The target is a DUF3617 family protein from the Vibrio harveyi group.

Target sequence: MFKKTCILVSMIALSSSVYASGFENQRSPSIEYGSLVVARTFQNLNGQVNIGIQAINDECKGFSSQPMPVPSLEVNGVMVKHYGQCMMEGIRMDFPATDKGIEYVKKEFLGRAKVIYKQGDFKATFDTSGYSDAAKEAENEGSGI

Starting minibinder sequence: MKIKFERQGDDFYVAKIEKSGGYSSGAPLQRRPDHLTARVIVLKDRRFADAIVRLPKPFDFDSEEDKEELREKLEEAVEELREELEELE

The two are predicted to dock like this:
């Protein structure tokens, strides 16, 4: 008769599941693109918490010296003006350009289970769980405390 | 590793980090009156990770001492981020 003790122990060890969803380390991966396109909180130059879409982008050949106006993104059905900036070679971040846009997008991440970005054929959906902690982390980026 | 600090515009500085082992790395810098932050980004293939490095003191880009302190923290952050990306492979 064969002993099954090793099999049962292995099955117990496999019972744990880790679900990655929403914000972790200030980033929420998109459902459509995973880590290639993420939403991330940051503190802007005015000390405000903002939310950027940070993505792989081959057109970025280096750093941009300043943000530039870029095509608007539709965020949960509302067109929001954006700036874009090359964060380094191969990485771009787009973010709301106006105070009204910043506040609208922050309200959507705080109040909705998901936020959907659209532009032409581009669509990226972000789970918002953990946003409050991610926003607090961004708020603390400039703090001395 | 080789890290160069460059001015890219009015009050805009970056840390350019030497490419190595298929990694590209860089860090936009934000200087505020009482601290400096750097958003360190590491990219390999189609994956990236980033972290915030913070110096809780005024930063002078003409100070070699300040730059060396920042360089050390950036090197530590880059190494940690590279390890993070290796674990995701």
């Amino acid at each position: 008769m064969f002993k099954k003790t090793c099999i049962l122990v292995s099955m117990i060890a496999l019972s744990s599941s880790v679900y990655a969803s929403g914000f972790e380390n200030q980033r929420s991966p998109s459902i459509e693109y995973g880590s290639l396109v993420v939403a991330r909180t940051f503190q802007n130059l005015n000390g405000q918490v903002n939310i950027g879409i940070q993505a792989i982008n081959d057109e970025c050949k280096g750093f941009s010296s300043q943000p530039m106006p870029v095509p608007s993104l539709e965020v949960n059905g509302v067109m929001v003006k954006h700036y874009g900036q090359c964060m380094m070679e191969g990485i771009r971040m787009d973010f709301p350009a106006t105070d009204k846009g910043i506040e609208y997008v922050k309200k959507e991440f705080l109040g909705r289970a998901k936020v959907i970005y659209k532009q032409g054929d581009f669509k990226a959906t972000f789970d918002t769980s953990g946003y409050s902690d991610a926003a607090k982390e961004a708020e603390n980026e400039g703090s001395g405390i | 590793m080789k890290i160069k600090f460059e001015r890219q515009g009015d009050d805009f500085y970056v840390a350019k980090i030497e490419k190595s082992g298929g990694y590209s790395s860089g860090a936009p810098l934000q200087r505020r009156p009482d601290h400096l932050t750097a958003r360190v980004i590491v990219l390999k293939d189609r994956r990236f990770a980033d972290a915030i490095v913070r110096l809780p003191k005024p930063f002078d880009f003409d100070s070699e001492e300040d730059k060396e302190e920042l360089r050390e923290k950036l090197e530590e952050a880059v190494e940690e981020l590279r390890e993070e990306l290796e674990e995701l492979e």

All structures here are computed, and every verdict on binding comes from a prediction rather than a measurement.

## Trial 1: I52H

The binder's Ile52 sits on a strand and rests against the target's Glu141. Changing it to histidine leaves predicted binding about the same, so the starting sequence remains the working design. His52 touches the same glutamate, and one largely uncharged side chain seems to serve about as well as the other.

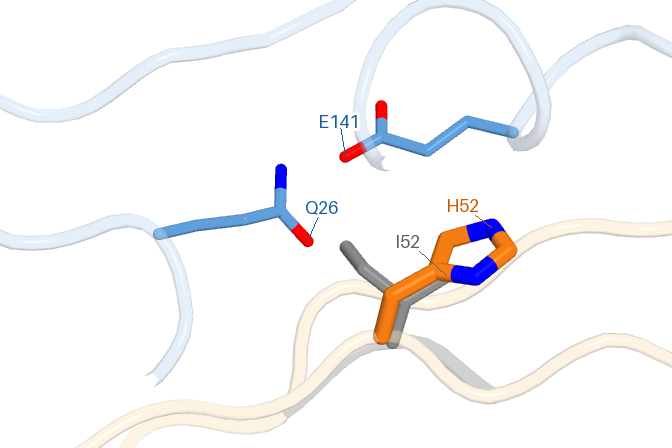
I52H is shown near the target's Gln26 and Glu141, with the old side chain in gray, the new one in orange and target residues in blue. Each close-up shows one of several predicted models, with close polar atoms joined by dashes; the description keeps to bonds found in a majority of the models.

## Trial 2: D50Y

On the same binder strand, Asp50 forms salt bridges with the target's Arg27 and Arg40 and hydrogen bonds to Gln54, while its backbone also bonds to Arg27. Tyrosine here brings a large predicted loss and is rejected. The complex cannot be modelled reliably, so the new contacts are unknown. A bulky, neutral ring is probably a poor substitute for a compact acid between arginines.

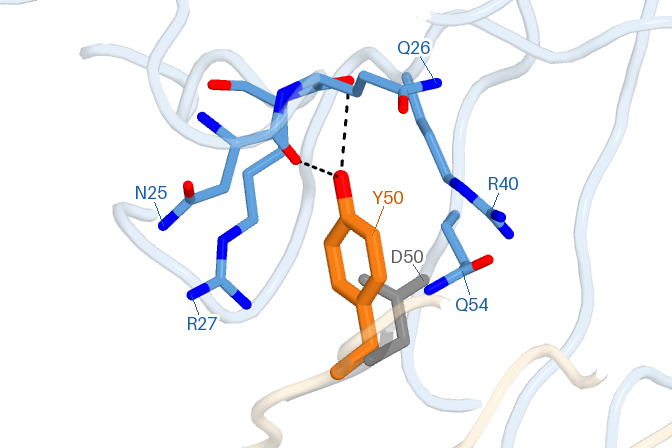
D50Y is shown with the target's Asn25, Gln26, Arg27, Arg40 and Gln54.

## Trial 3: S24K+R39H

The binder's Ser24 only grazes the target's Met88. Its Arg39 pairs with the target's Glu141 but also lies close to the like charge of Arg40. Together the mutations give a predicted gain, and both enter the working design.

Lys24 forms a salt bridge with the target's Glu89, and His39 settles against Arg40. The new charge pair and the relief of repulsion could each help, but this trial cannot separate them.

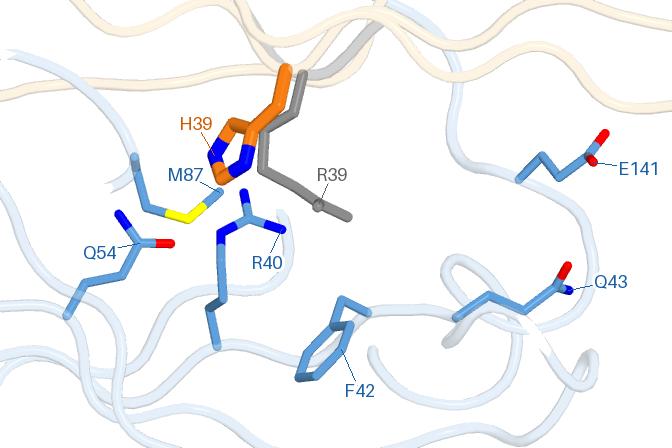
R39H is shown among the target's Arg40, Phe42, Gln43, Gln54, Met87 and Glu141.

## Trial 4: I41E

Ile41, on a binder strand, lies against the target's Met87 and Met88. With glutamate in its place, the predicted loss is large, and isoleucine stays. No dependable model of the complex emerges. The likely cause is that a charge pressed against methionines must give up water without finding a partner.

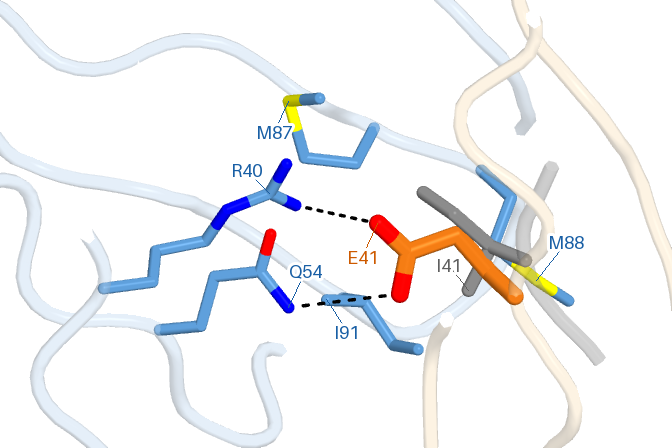
I41E is shown with the target's Arg40, Gln54, Met87, Met88 and Ile91.

## Trial 5: R46K+F48M

The binder's loop residue Arg46 touches the target's Ile56 and forms a salt bridge with Asp58. Nearby, the binder's Phe48 covers the target's Val38, Gln54, Ala55, Ile56 and Ile91. The pair of mutations produces a predicted loss, and neither is kept.

Lys46 misses the salt bridge and only brushes the target's Leu36 and Ile56, while Met48 retains just Gln54 and Ile91. Lysine's shorter reach, the missing aromatic ring or both may be responsible.

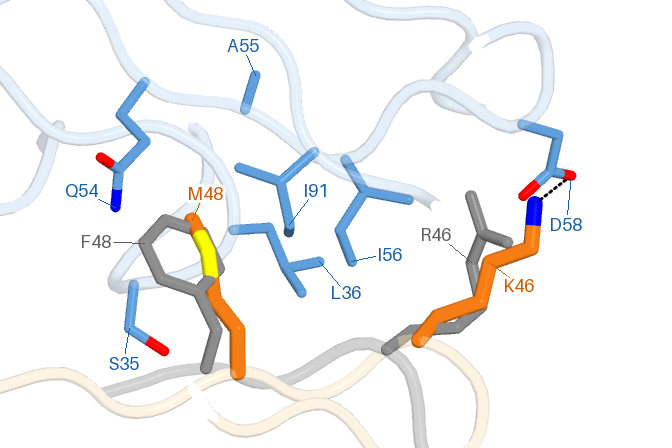
R46K+F48M is shown with the target's Ser35, Leu36, Gln54, Ala55, Ile56, Asp58 and Ile91.

## Trial 6: L81T

Leu81 belongs to the binder's helix and has no lasting contact with the target. Threonine gives a predicted loss, so the working design is unchanged. Thr81 makes no lasting contact either, leaving the interface without an explanation. Threonine is smaller and less suited to helices than leucine, so it may weaken the binder's own fold.

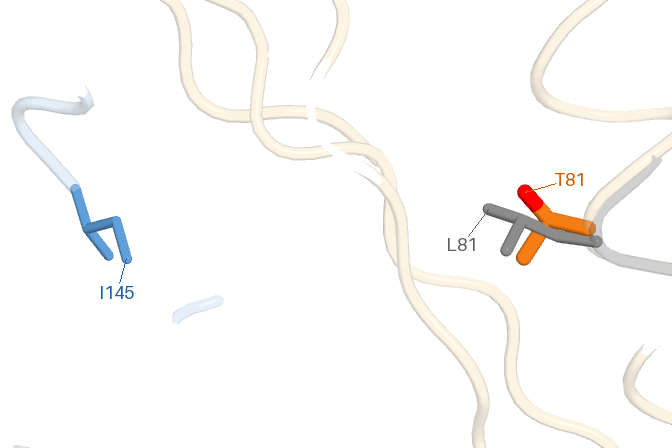
L81T is shown with the target's Ile145.

## Trial 7: P28N

The binder's Pro28 lies in a strand, against the target's Phe63 and Met87. Asparagine yields a predicted gain and is carried forward.

Asn28 keeps those contacts and adds a hydrogen bond to the backbone of Met87. Elsewhere, the binder's Lys16 meets the target's Phe63, Leu43 meets Met88, and Arg54 bonds to the backbone of Asn140. The gain plausibly comes from a hydrogen bond that proline cannot donate, perhaps helped by a more relaxed strand.

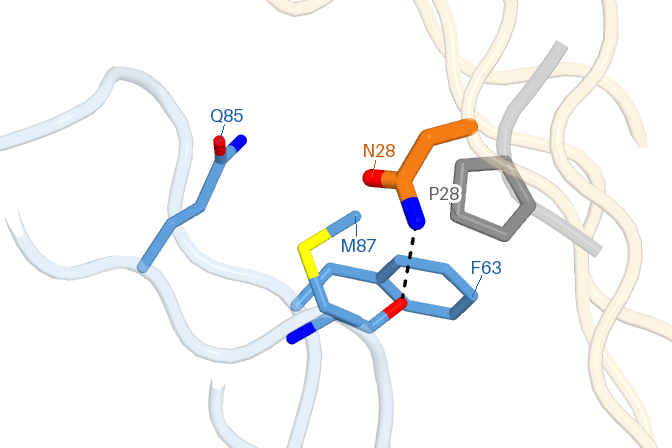
P28N is shown beside the target's Phe63, Gln85 and Met87.

## Trial 8: K16E

Lys16, on another binder strand, leans on the target's Phe63. Reversing its charge makes little difference to predicted binding, and the working design keeps lysine. Glu16 touches the same ring, which suggests that this contact depends on the carbon portion of the side chain more than on the charged tip.

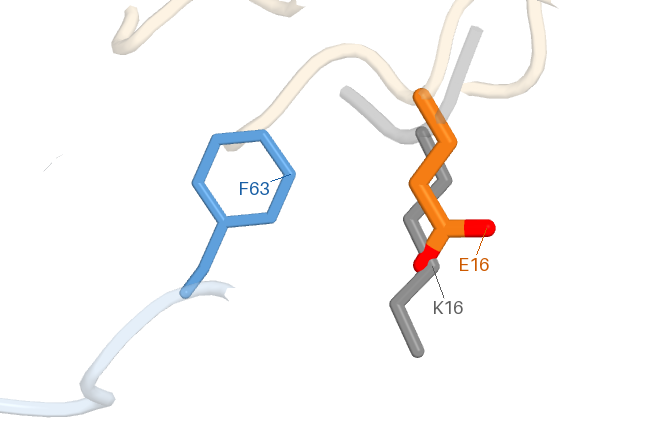
K16E is shown next to the target's Phe63.

## Trial 9: F48Y

The binder's Phe48 now contacts the target's Val38, Gln54, Ile56 and Ile91, and its backbone hydrogen bonds to Arg27. The change to tyrosine is a predicted gain and joins the working design.

Tyr48 stays against Gln54, Ile56 and Ile91 and hydrogen bonds to the backbone of Gln54. The binder's His39 also gains a hydrogen bond to the target's Arg40, while Asp50 loses its salt bridge to that arginine. In this setting, adding a polar anchor while retaining the ring may be what helps.

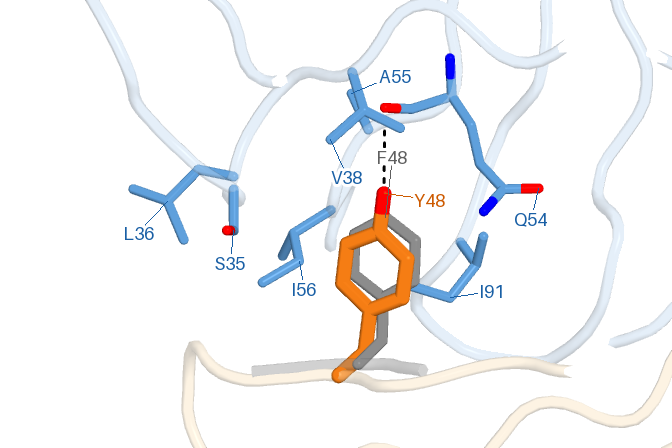
F48Y is shown among the target's Ser35, Leu36, Val38, Gln54, Ala55, Ile56 and Ile91.

## Trial 10: A51K

The binder's Ala51 sits between Asp50 and Ile52 but has no persistent contact with the target. A large predicted loss follows the change to lysine, which is discarded.

Lys51 does not engage the target either, yet the binder's Lys16, Ile41 and Leu43 lose contact with the target's Phe63, Ile91 and Met88, respectively. Because side chains alternate along a strand, position 51 probably faces the binder's interior, where a long, charged residue could distort the sheet.

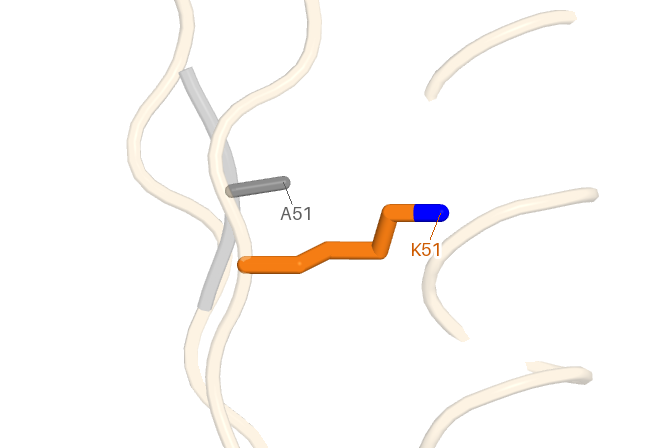
A51K is shown with no target residue close enough to be drawn.

## Trial 11: I52D

The binder's Ile52 still rests against the target's Glu141. Aspartate produces a predicted gain, and the working design adopts it.

Asp52 forms salt bridges with the target's Arg27 and Arg40, and the binder's Arg32 now pairs with Glu141. A negative charge likely suits these arginines in a way that neither isoleucine nor the histidine of trial 1 can. A residue's current contact is therefore only part of its environment, and other partners within reach deserve a look.

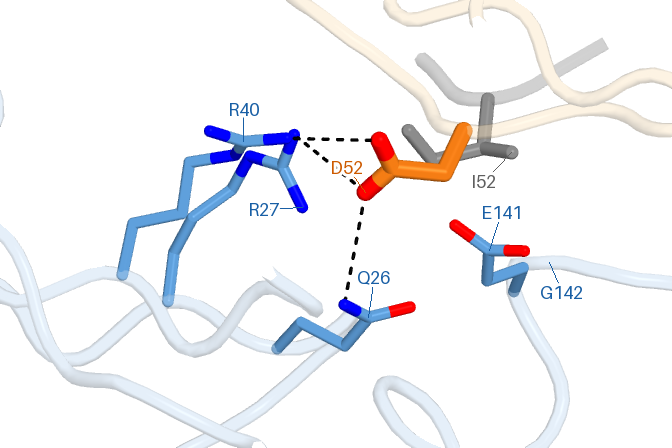
I52D is shown with the target's Gln26, Arg27, Arg40, Glu141 and Gly142.

## Trial 12: Y48F

The binder's Tyr48 hydrogen bonds to the side chain and backbone of the target's Gln54 and lies against Ile56 and Ile91. Returning to phenylalanine leaves the prediction essentially level, so tyrosine remains.

Phe48 gives up those hydrogen bonds but spreads onto the target's Leu36, Val38 and Ala55. Broader nonpolar contact may offset the missing hydroxyl. The advantage seen in trial 9 thus appears to depend on the surrounding design, which now includes Asp52.

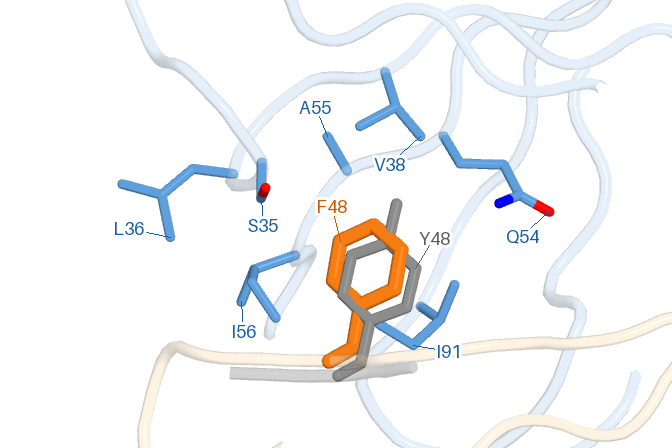
Y48F is shown among the target's Ser35, Leu36, Val38, Gln54, Ala55, Ile56 and Ile91.

## Trial 13: S25D

Ser25, on a binder strand, makes only glancing contact with the target's Met88. Aspartate leads to a predicted loss and is not retained.

Asp25 is just as peripheral, so its own contacts explain little. Elsewhere, the binder's Leu43 leaves Met88 and Tyr48 loses a hydrogen bond to the target's Gln54. An acid near the target's Glu89 might unsettle this edge of the interface.

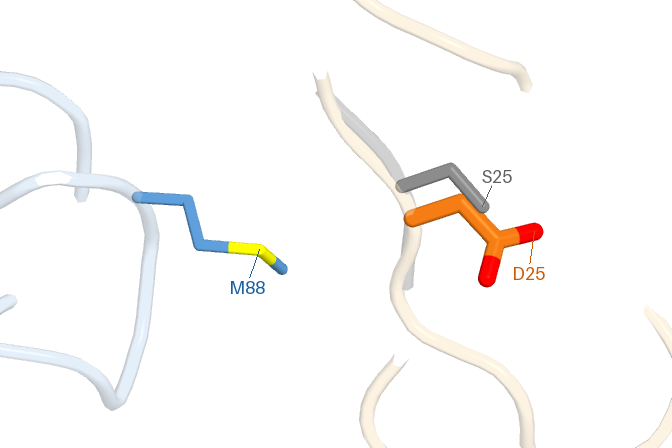
S25D is shown near the target's Met88.

## Trial 14: H39R

The binder's His39 touches and hydrogen bonds to the target's Arg40. Restoring the original arginine causes a large predicted loss, and histidine stays.

Arg39 reaches the target's Phe42, the backbone of Gln43 and Glu141, but again places a positive charge beside Arg40. The binder's Arg32 loses its salt bridge with Glu141, and Asp52 loses the target's Arg27 while lying close to the like charge of Glu141. Repulsion and a disturbed charge network probably outweigh the new contacts. Tested alone, position 39 clearly matters in this design.

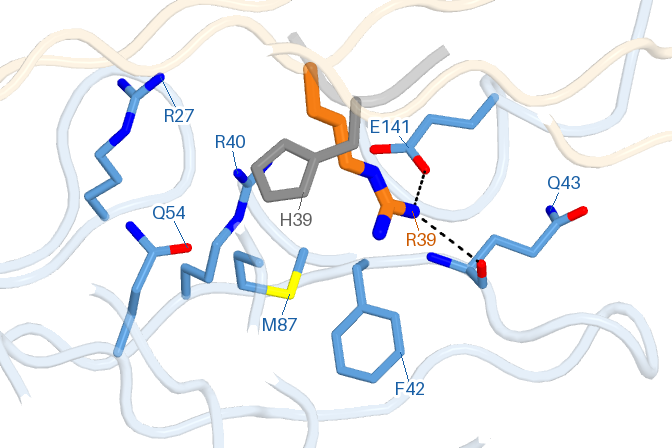
H39R is shown with the target's Arg27, Arg40, Phe42, Gln43, Gln54, Met87 and Glu141.

## Trial 15: L43I

Leu43, on a binder strand, fits against the target's Ile56, Met88 and Gly90. Its isomer isoleucine gives a predicted loss, so leucine is kept.

Ile43 trades Ile56 for the target's Ile91, and the binder's Lys19 loses its salt bridge with the target's Glu89. Since both side chains are equally large and nonpolar, shape is the likely issue: isoleucine branches closer to the backbone.

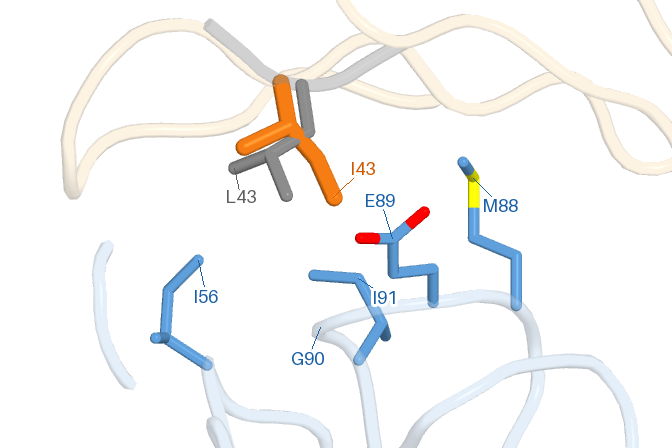
L43I is shown with the target's Ile56, Met88, Glu89, Gly90 and Ile91.

## Trial 16: K24V+A27L

The binder's Lys24 forms a salt bridge with the target's Glu89, and its Ala27 lightly touches the target's Phe63. Making both positions into branched nonpolar residues results in a large predicted loss, and the pair is dropped.

Val24 lies against the target's Met88 with no salt bridge, and Leu27 finds no stable contact. The binder's Arg32 also parts from the target's Glu141. Either the lost charge or the added bulk at position 27 could be at fault.

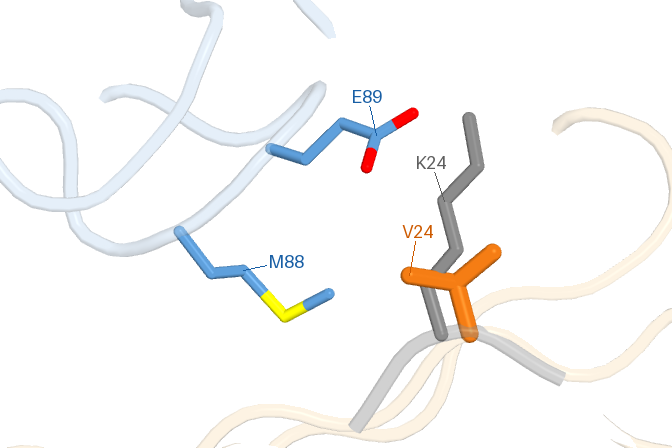
K24V is shown beside the target's Met88 and Glu89.

## Trial 17: Q8R

Gln8, in a binder loop, touches the target's Ser65. Predicted binding hardly moves with arginine, and the working design keeps glutamine. Arg8 touches the same serine and finds no acidic partner, so its charge seems to add little.

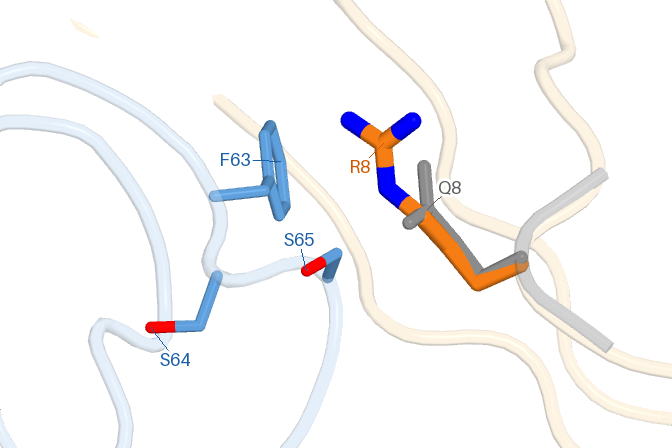
Q8R is shown with the target's Phe63, Ser64 and Ser65.

## The final design

The best design carries S24K+P28N+R39H+F48Y+I52D. It shows a large predicted gain over the start, and its interface is modelled with confidence.

Final sequence: MKIKFERQGDDFYVAKIEKSGGYKSGANLQRRPDHLTAHVIVLKDRRYADADVRLPKPFDFDSEEDKEELREKLEEAVEELREELEELE

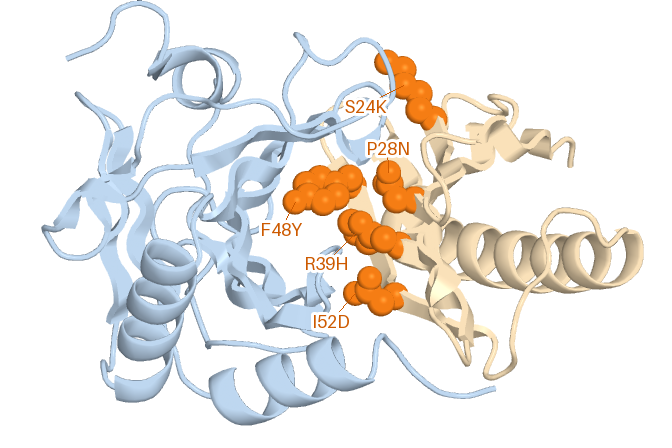
The final complex is shown with the target in pale blue, the binder in pale orange and the side chains that differ from the start as orange spheres.

## What this target wants from a binder

Around the target's Arg27 and Arg40, the predictions favor aspartates at binder positions 50 and 52, with histidine rather than arginine at 39. The target's acids are met by the binder's bases: Lys19 and Lys24 at Glu89, Arg32 at Glu141 and Arg46 at Asp58. These pairings appear in the final model, though none of these bases is tested alone.

On the nonpolar surface formed by the target's Ile56, Met87, Met88 and Ile91, the predictions favor isoleucine at binder position 41, leucine at 43 and an aromatic ring at 48, where tyrosine and phenylalanine end up comparable. Asparagine at 28 adds a hydrogen bond to the target's backbone. Binder positions 8 and 16 tolerate the charge changes tried.

The predictions argue against a bulky neutral residue at binder position 50, an acid at 25 or 41, and another positive charge beside the target's Arg40. They also favor preserving the binder's Ala51 and Leu81, which make no steady contact with the target but probably support the fold that holds the interface in place.